A binder for this site on the DUF4426 domain-containing protein from Aliidiomarina has to cover aromatic and aliphatic side chains while accommodating the charges and backbone polar groups among them. Target Phe36 lies near Glu37 and Arg38, and target Phe53, Leu54 and Tyr116 share the surface with Arg66, Arg68 and Glu111.

Target sequence: MGAYTQLIARGLFMTLMLFAATVSAQQTAQVQGGQFERLGSWEVHYSAFPSSFLQPEVAQAYNLVRSRAQAVISISVLDQESKQSQRVAMSGYALNSLGQRKELNFRRITEGDALYYLSSIQHGNDDRYRFFITIRHGDNSEELRFTQTFYRN

Starting minibinder, 69 residues: DIDKAMSETFSSKEIIEEFIENMKDNVKKARKKGYSDEEILEGFKINFKLFPKRVKEYLLEEVKKILKQ

Predicted complex (target, then binder):
């Protein structure tokens, strides 16, 4: 069991004024679940989580290593009115805290009636990434931006 | 015994607790944006779709508890 650093990091917010604190002033959320935004005519659901959260069968089918050092970015684009999954073109990149750019390669997968666009990124401990993701269909183009910190332990 | 999916998904109890706190924050944000509790629950179902079945079921029960508060 190895996420003790995350509760320690939360406790260390409360103890940052203490002599022995290490910590993470960026500690807010390590994993995003239940996030979505309305962008143009779309409702865009997004999450970022360790690849170990994927069903083993999904990870195997798409050649993803399930590990705490690899994060999955998962995006599902719905029509805002009908809530039907939309097939789109997707591209983007992430910037780490040093401004180093990592290109994101998205792969579309189908699960039931839903479409998911998955990308992955290898990260270190306490790595803060800013994501810039462009979603396009026909003449419509929207940008999804979010920030996520990843921990390895 | 058969807790392998949970332990491989959540490397510790602390990660589970952190994930649940993130879910609480996301519910709060979504309510401030005017989304209904039904819309919020559906959003979590979408985000958890690719998780192992036991993990998804556990997390959705936690979402339902959060929405009752």
């Amino acid at each position: 069991m190895g996420a003790y650093t995350q509760l320690i990091a939360r406790g260390l917010f409360m103890t940052l004024m203490l002599f022995a604190a290490t910590v993470s002033a960026q500690q807010t959320a390590q994993v995003q679940g239940g996030q979505f935004e309305r962008l143009g005519s779309w409702e865009v659901h997004y999450s970022a989580f360790p690849s170990s959260f994927l069903q083993p069968e999904v990870a195997q089918a798409y050649n993803l290593v399930r590990s705490r050092a690899q994060a999955v970015i998962s995006i599902s684009v719905l029509d805002q009115e009908s809530k039907q999954s939309q097939r789109v073109a997707m591209s983007g990149y992430a910037l780490n805290s040093l401004g180093q750019r990592k290109e994101l390669n998205f792969r579309r997968i189908t699960e039931g009636d839903a479409l998911y666009y998955l990308s992955s990124i290898q990260h270190g401990n306490d790595d803060r990434y800013r994501f810039f993701i462009t979603i396009r269909h026909g003449d419509n183009s929207e940008e999804l931006r979010f920030t996520q910190t990843f921990y390895r332990n | 015994d058969i807790d392998k999916a949970m332990s491989e998904t959540f490397s510790s109890k602390e990660i589970i607790e952190e994930f649940i706190e993130n879910m609480k924050d996301n519910v709060k944000k979504a309510r401030k944006k005017g989304y209904s509790d039904e819309e919020i629950l559906e959003g979590f179902k979408i985000n958890f779709k690719l998780f192992p079945k036991r993990v998804k079921e556990y997390l959705l029960e936690e979402v339902k508890k959060i929405l009752k508060q």

All structures are modelled, and the effect of each edit is inferred from computation rather than measured. Each candidate is made from, and compared with, the best design so far, called the incumbent.

## Candidate 1

With phenylalanine in place of Tyr35, predicted binding is stronger than that of the starting design. In this binder loop, tyrosine rests against target Phe36 and Arg38. Phenylalanine also reaches target Glu37 and Glu43, and the pose shifts. Losing the hydroxyl may let the ring settle more closely. The edit is carried forward.

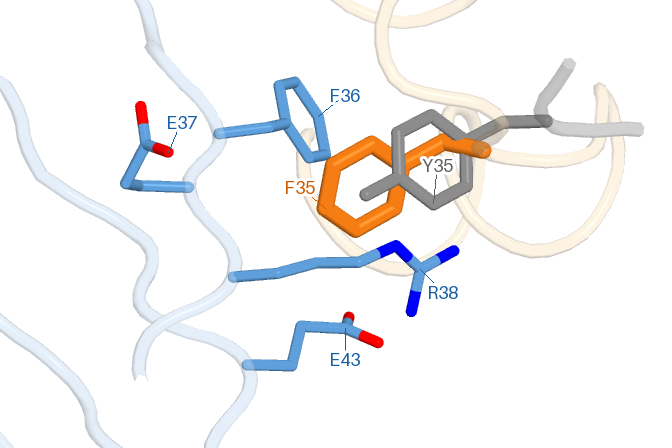
Phenylalanine in place of Tyr35 beside target Phe36, Glu37, Arg38 and Glu43, with the old side chain gray, the new one orange and target residues blue. Each close-up shows one of several predicted models, with close polar atoms joined by dashes; the discussion ignores those that don't recur across predictions.

## Candidate 2

With tyrosine in place of Lys33 and glutamine in place of Ile46, predicted affinity falls sharply. Lys33, in the binder's second helix, forms a salt bridge with target Glu37 and a hydrogen bond to the target Phe36 backbone; tyrosine does neither. In the third helix, Gln46 keeps a backbone hydrogen bond to target Tyr116 but loses isoleucine's nonpolar contact with it. Either loss could be responsible, and the incumbent stays.

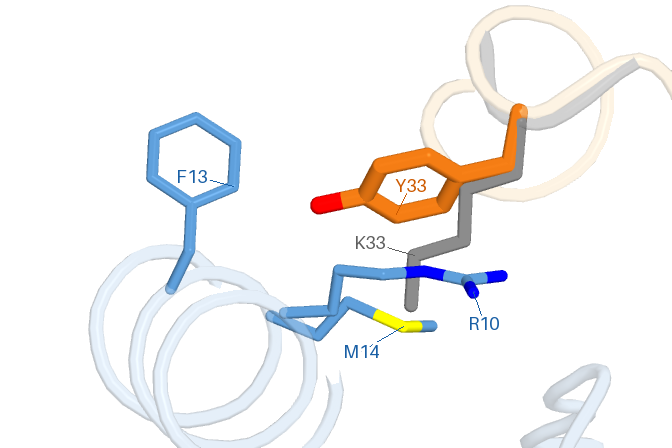
Tyrosine in place of Lys33, with the old binder laid onto the new pose and target Arg10, Phe13 and Met14 drawn.

## Candidate 3

Glycine in place of Asn26 has little effect on predicted binding. This second-helix asparagine touches target Gly34 and hydrogen-bonds to its backbone, whereas glycine only grazes target residues 34 to 36. The bond appears dispensable, but the edit is not kept.

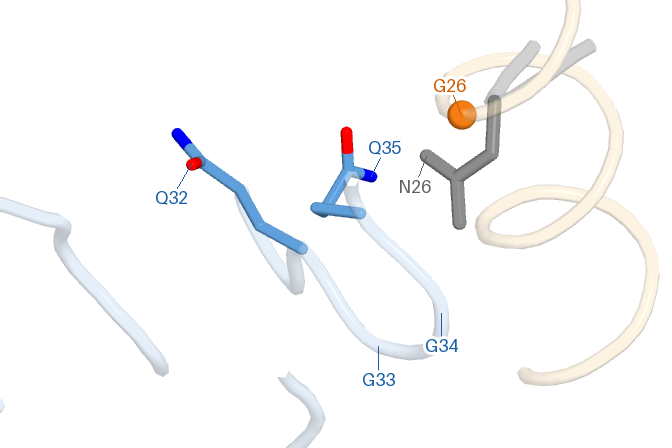
Glycine in place of Asn26, near target Gln32, Gly33, Gly34 and Gln35.

## Candidate 4

With asparagine in place of Phe19 and isoleucine in place of Phe35, the modelled interaction is essentially unaffected. Binder position 19, in the second helix, keeps target Val31 but loses Gly33 and Phe53, while Ile35 retains only target Phe36. The pose shifts, and new backbone hydrogen bonds from binder Glu8 and Thr9 to target Arg66 and Ser52 may compensate. Neither edit is kept.

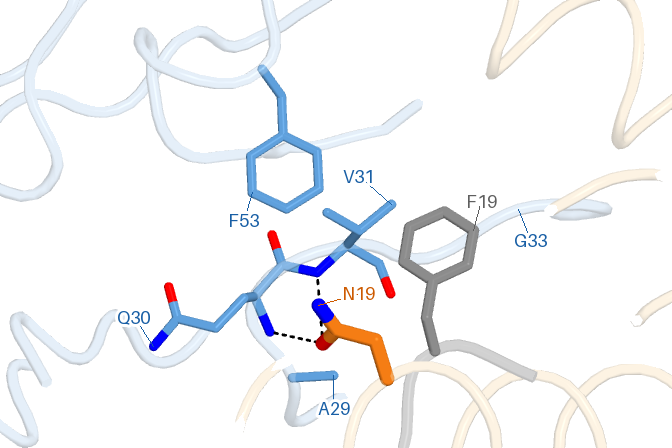
Asparagine in place of Phe19, near target Val31, Gly33 and Phe53.

## Candidate 5

Methionine in place of Asn22, together with histidine in place of Lys33, seems to hurt predicted binding badly. Met22, in the second helix, lies along target Val31 to Gly33 but lacks asparagine's hydrogen bonds to target Gln32 and the Gly33 backbone. His33 makes no lasting contact, forfeiting the salt bridge to target Glu37. Both positions lose polar partners, so the blame cannot be divided. The incumbent stays.

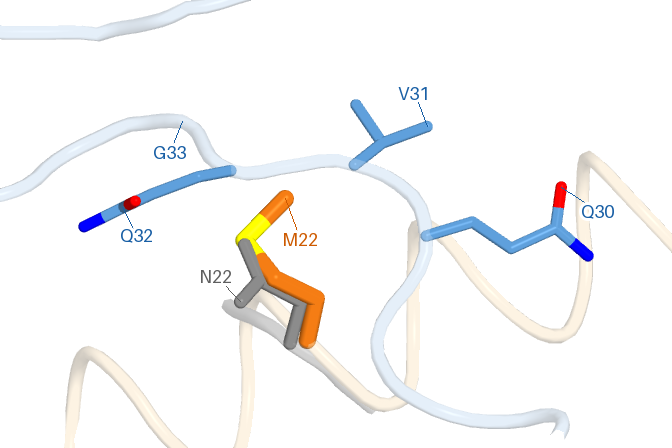
Methionine in place of Asn22, near target Val31, Gln32 and Gly33.

## Candidate 6

Isoleucine in place of Gly43 is a large loss for predicted binding. The glycine, in the third helix, only brushes target Phe36 and His45. Isoleucine presses against both and against target Gly34, while binder Asn26 and Lys33 lose hydrogen bonds to the target backbone. The added bulk probably disturbs a close fit, and the edit is dropped.

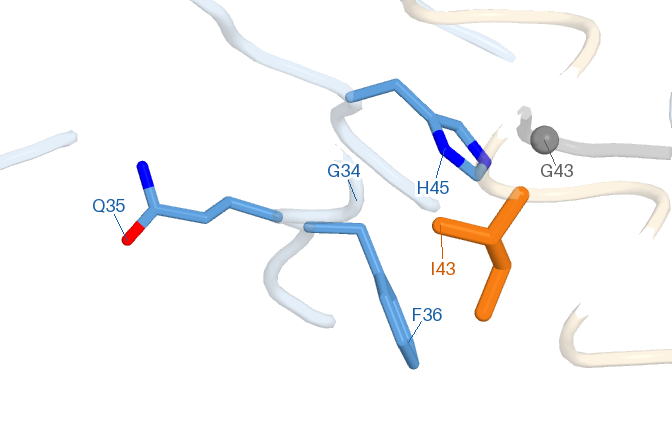
Isoleucine in place of Gly43, near target Gly34, Phe36 and His45.

## Candidate 7

With glutamate in place of Phe35 and tryptophan in place of Gly43, predicted binding is far weaker than the incumbent's. Glu35 gains a salt bridge to target Arg38 but loses the ring's contacts with target Glu37 and Glu43. Trp43 meets target Phe36 and His45, and the pose shifts. Crowding at position 43 would agree with candidate 6, although glutamate may also contribute. Neither is kept.

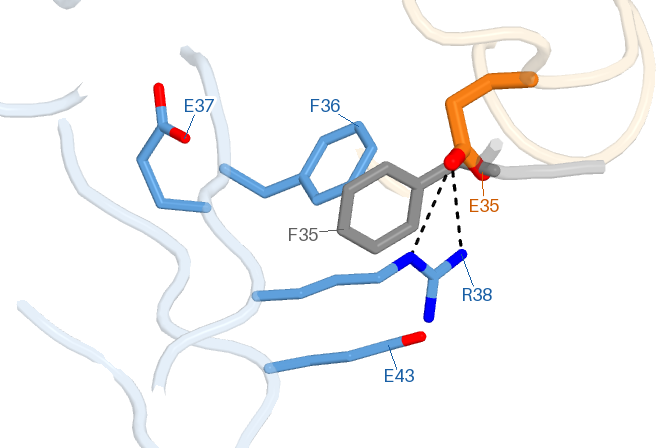
Glutamate in place of Phe35, near target Phe36, Glu37, Arg38 and Glu43.

## Candidate 8

With arginine in place of Leu50, predicted affinity drops steeply. This third-helix leucine nestles among target Leu54, Glu111, Tyr116 and Leu118. Arginine keeps the backbone hydrogen bond to target Gln55 and forms a salt bridge with Glu111, but loses Leu118. A charged group presumably suits this largely nonpolar patch poorly, even with a partner nearby. Leucine stays.

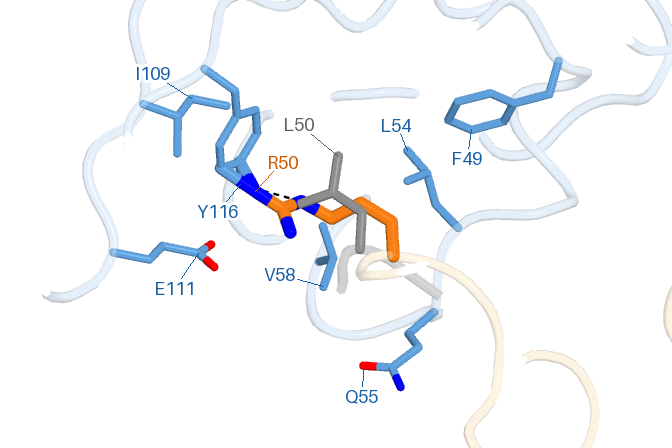
Arginine in place of Leu50, near target Leu54, Gln55, Val58, Glu111 and Tyr116.

## Candidate 9

Introducing valine in place of Asn26 and arginine in place of Lys49 impairs predicted binding. Val26 trades the hydrogen bond to target Gly34 for nonpolar contact with Gly34 and Phe36. In the third helix, Arg49 leaves lysine's partners, target Glu111 and Asp113, for Ala114 and Tyr116, while binder Ile46 loses its hold on that tyrosine. The pair is not kept.

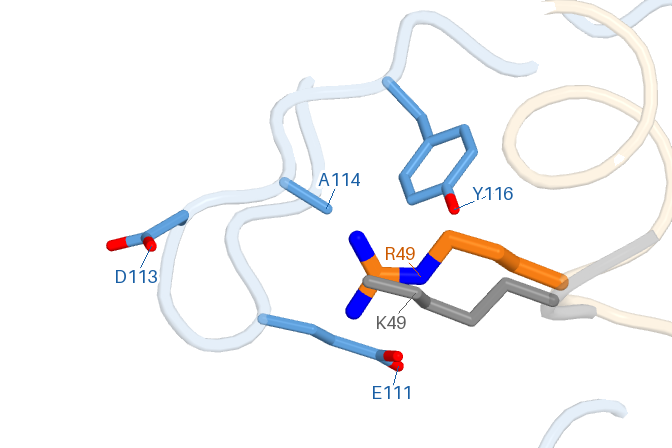
Arginine in place of Lys49, near target Glu111, Asp113, Ala114 and Tyr116.

## Candidate 10

With arginine in place of Lys49 alone, the modelled interaction is about unchanged. Arginine reproduces lysine's contacts, including the salt bridge to target Asp113. This suggests that the loss in candidate 9 comes from valine or from the combination. The incumbent stays.

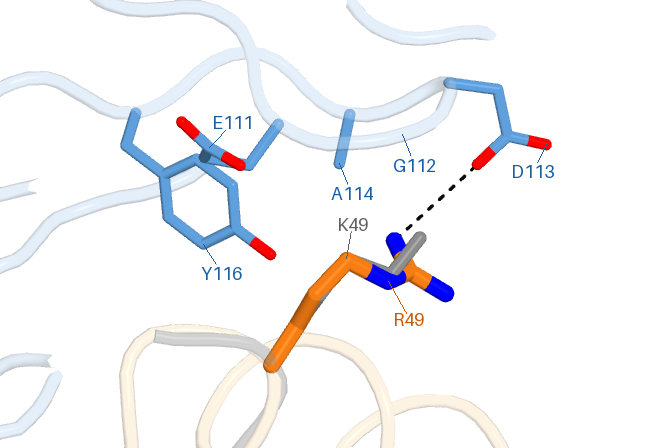
Arginine in place of Lys49 as a single edit, near target Glu111, Asp113 and Tyr116.

## Candidate 11

Serine in place of Asn22, together with tyrosine in place of Phe44, appears to help predicted binding. Ser22 gives up the hydrogen bond to target Gln32 but keeps the one to the Gly33 backbone. Tyr44, in the third helix, stays against target Gly34 and Phe36 and adds a hydrogen bond to the Gly34 backbone. Binder Glu8, Thr9 and Phe10 also gain contacts at target Arg66 and Ser52. The new hydroxyl is a plausible contributor, but neither edit is isolated. Both are carried forward.

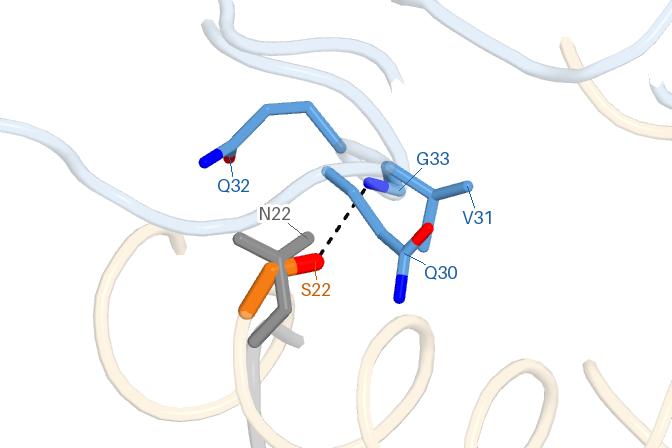
Serine in place of Asn22, near target Val31, Gln32 and Gly33.

## Candidate 12

Threonine in place of Asn47 makes little difference to predicted binding. Both small polar residues, at this third-helix position, merely skim target Ser47, and threonine also grazes target Tyr116. Little seems to depend on them, and asparagine stays.

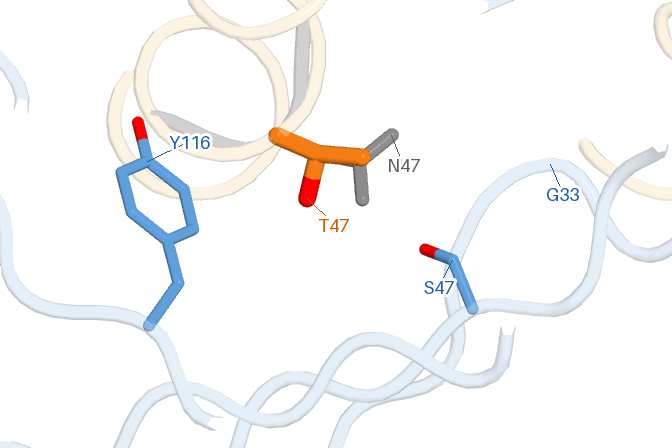
Threonine in place of Asn47, near target Ser47 and Tyr116.

## Candidate 13

With alanine in place of Phe35, predicted binding is much weaker than the incumbent's. Alanine touches only target Phe36, leaving Glu37, Arg38 and Glu43, and neighbouring binder Gly34 loses its backbone hydrogen bond to target Arg38. Since isoleucine is tolerated in candidate 4, albeit with another edit, nonpolar bulk may matter more than aromaticity. Phenylalanine stays.

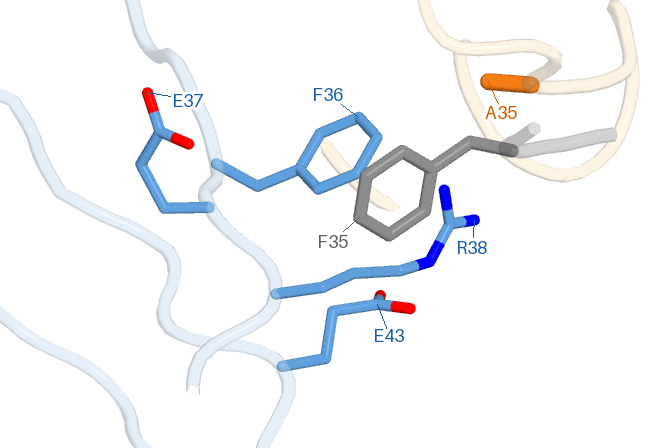
Alanine in place of Phe35, near target Phe36, Glu37, Arg38 and Glu43.

## Candidate 14

With glycine in place of Asn26, now alongside Ser22 and Tyr44, predicted affinity goes up. Asparagine's hydrogen bonds to target Gln32 and Gly34 disappear, as does its contact with target Gln35, which instead hydrogen-bonds to binder Asp25. The same edit is neutral in candidate 3; perhaps Tyr44 now satisfies the target Gly34 backbone, leaving the vacated space more useful than the amide. Glycine is carried forward.

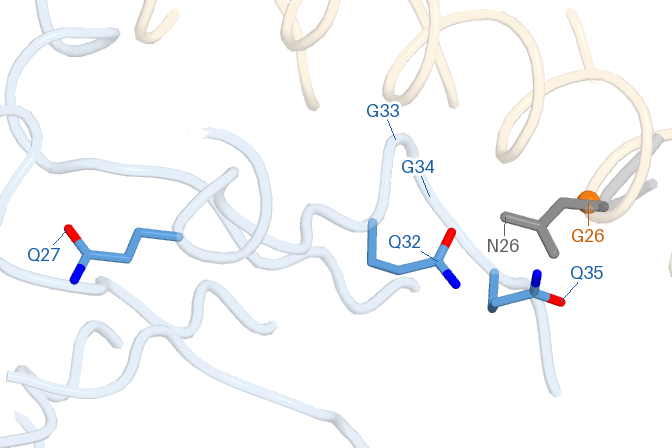
Glycine in place of Asn26, near target Gln32, Gly33, Gly34 and Gln35.

## Candidate 15

Isoleucine in place of Phe10 impairs predicted binding. In the loop after the binder's first helix, phenylalanine lies against target Ser52, Arg66 and Arg68. Isoleucine keeps Ser52 and a backbone hydrogen bond to Arg68 but no longer rests against either arginine. A flat ring probably suits their guanidinium groups better, and it is retained.

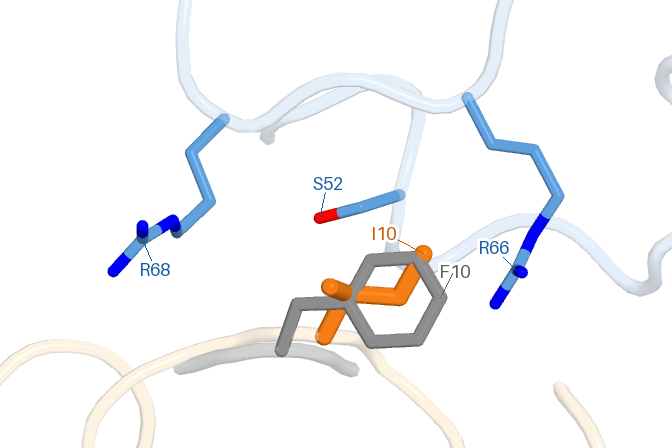
Isoleucine in place of Phe10, near target Ser52, Arg66 and Arg68.

## Candidate 16

With alanine in place of Gly43, the modelled interaction is disfavoured. The methyl group meets target Phe36 and His45, while binder residues 8 to 10 lose contacts at target Arg66 and Ser52. The penalty is milder than with isoleucine, consistent with a gap too tight for even a small side chain. Glycine stays.

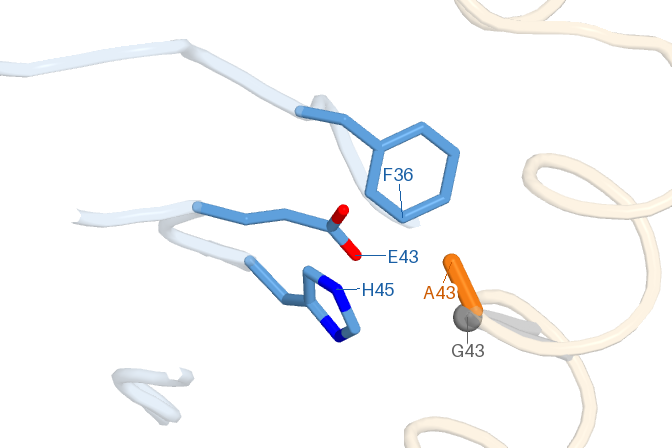
Alanine in place of Gly43, near target Phe36, Glu43 and His45.

## The final design

The best design is candidate 14, carrying Ser22, Gly26, Phe35 and Tyr44. Its predicted binding is far better than that of the starting design, and its interface is modelled with confidence.

Final sequence: DIDKAMSETFSSKEIIEEFIESMKDGVKKARKKGFSDEEILEGYKINFKLFPKRVKEYLLEEVKKILKQ

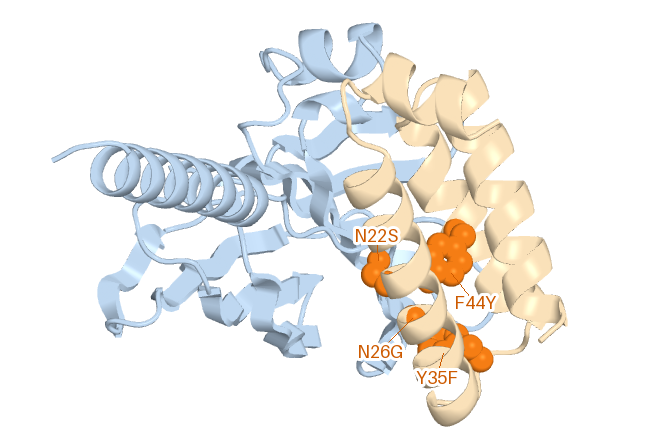
The whole final complex, with the target pale blue, the binder pale orange and side chains that differ from the start as orange spheres.

## What the target wants

The predictions favor large nonpolar side chains at binder positions 10, 35 and 50: phenylalanine against target Arg66 and Arg68, phenylalanine across target Phe36 to Arg38, and leucine beside target Leu54 and Tyr116. Nearby, they favor little bulk, with glycine at binder position 43 and, once Ser22 and Tyr44 are present, at 26.

The favored polar contacts include Ser22 and Tyr44 bonding to the backbone of target Gly33 and Gly34, and Lys33 pairing with target Glu37, although all are tested only in paired edits, as is nonpolar Ile46. Binder positions 47 and 49 tolerate the conservative replacements tried.

The predictions argue against filling position 43, shrinking position 35 to alanine, or trading Leu50 for a salt bridge. On this surface, an added contact is no guarantee of stronger predicted binding.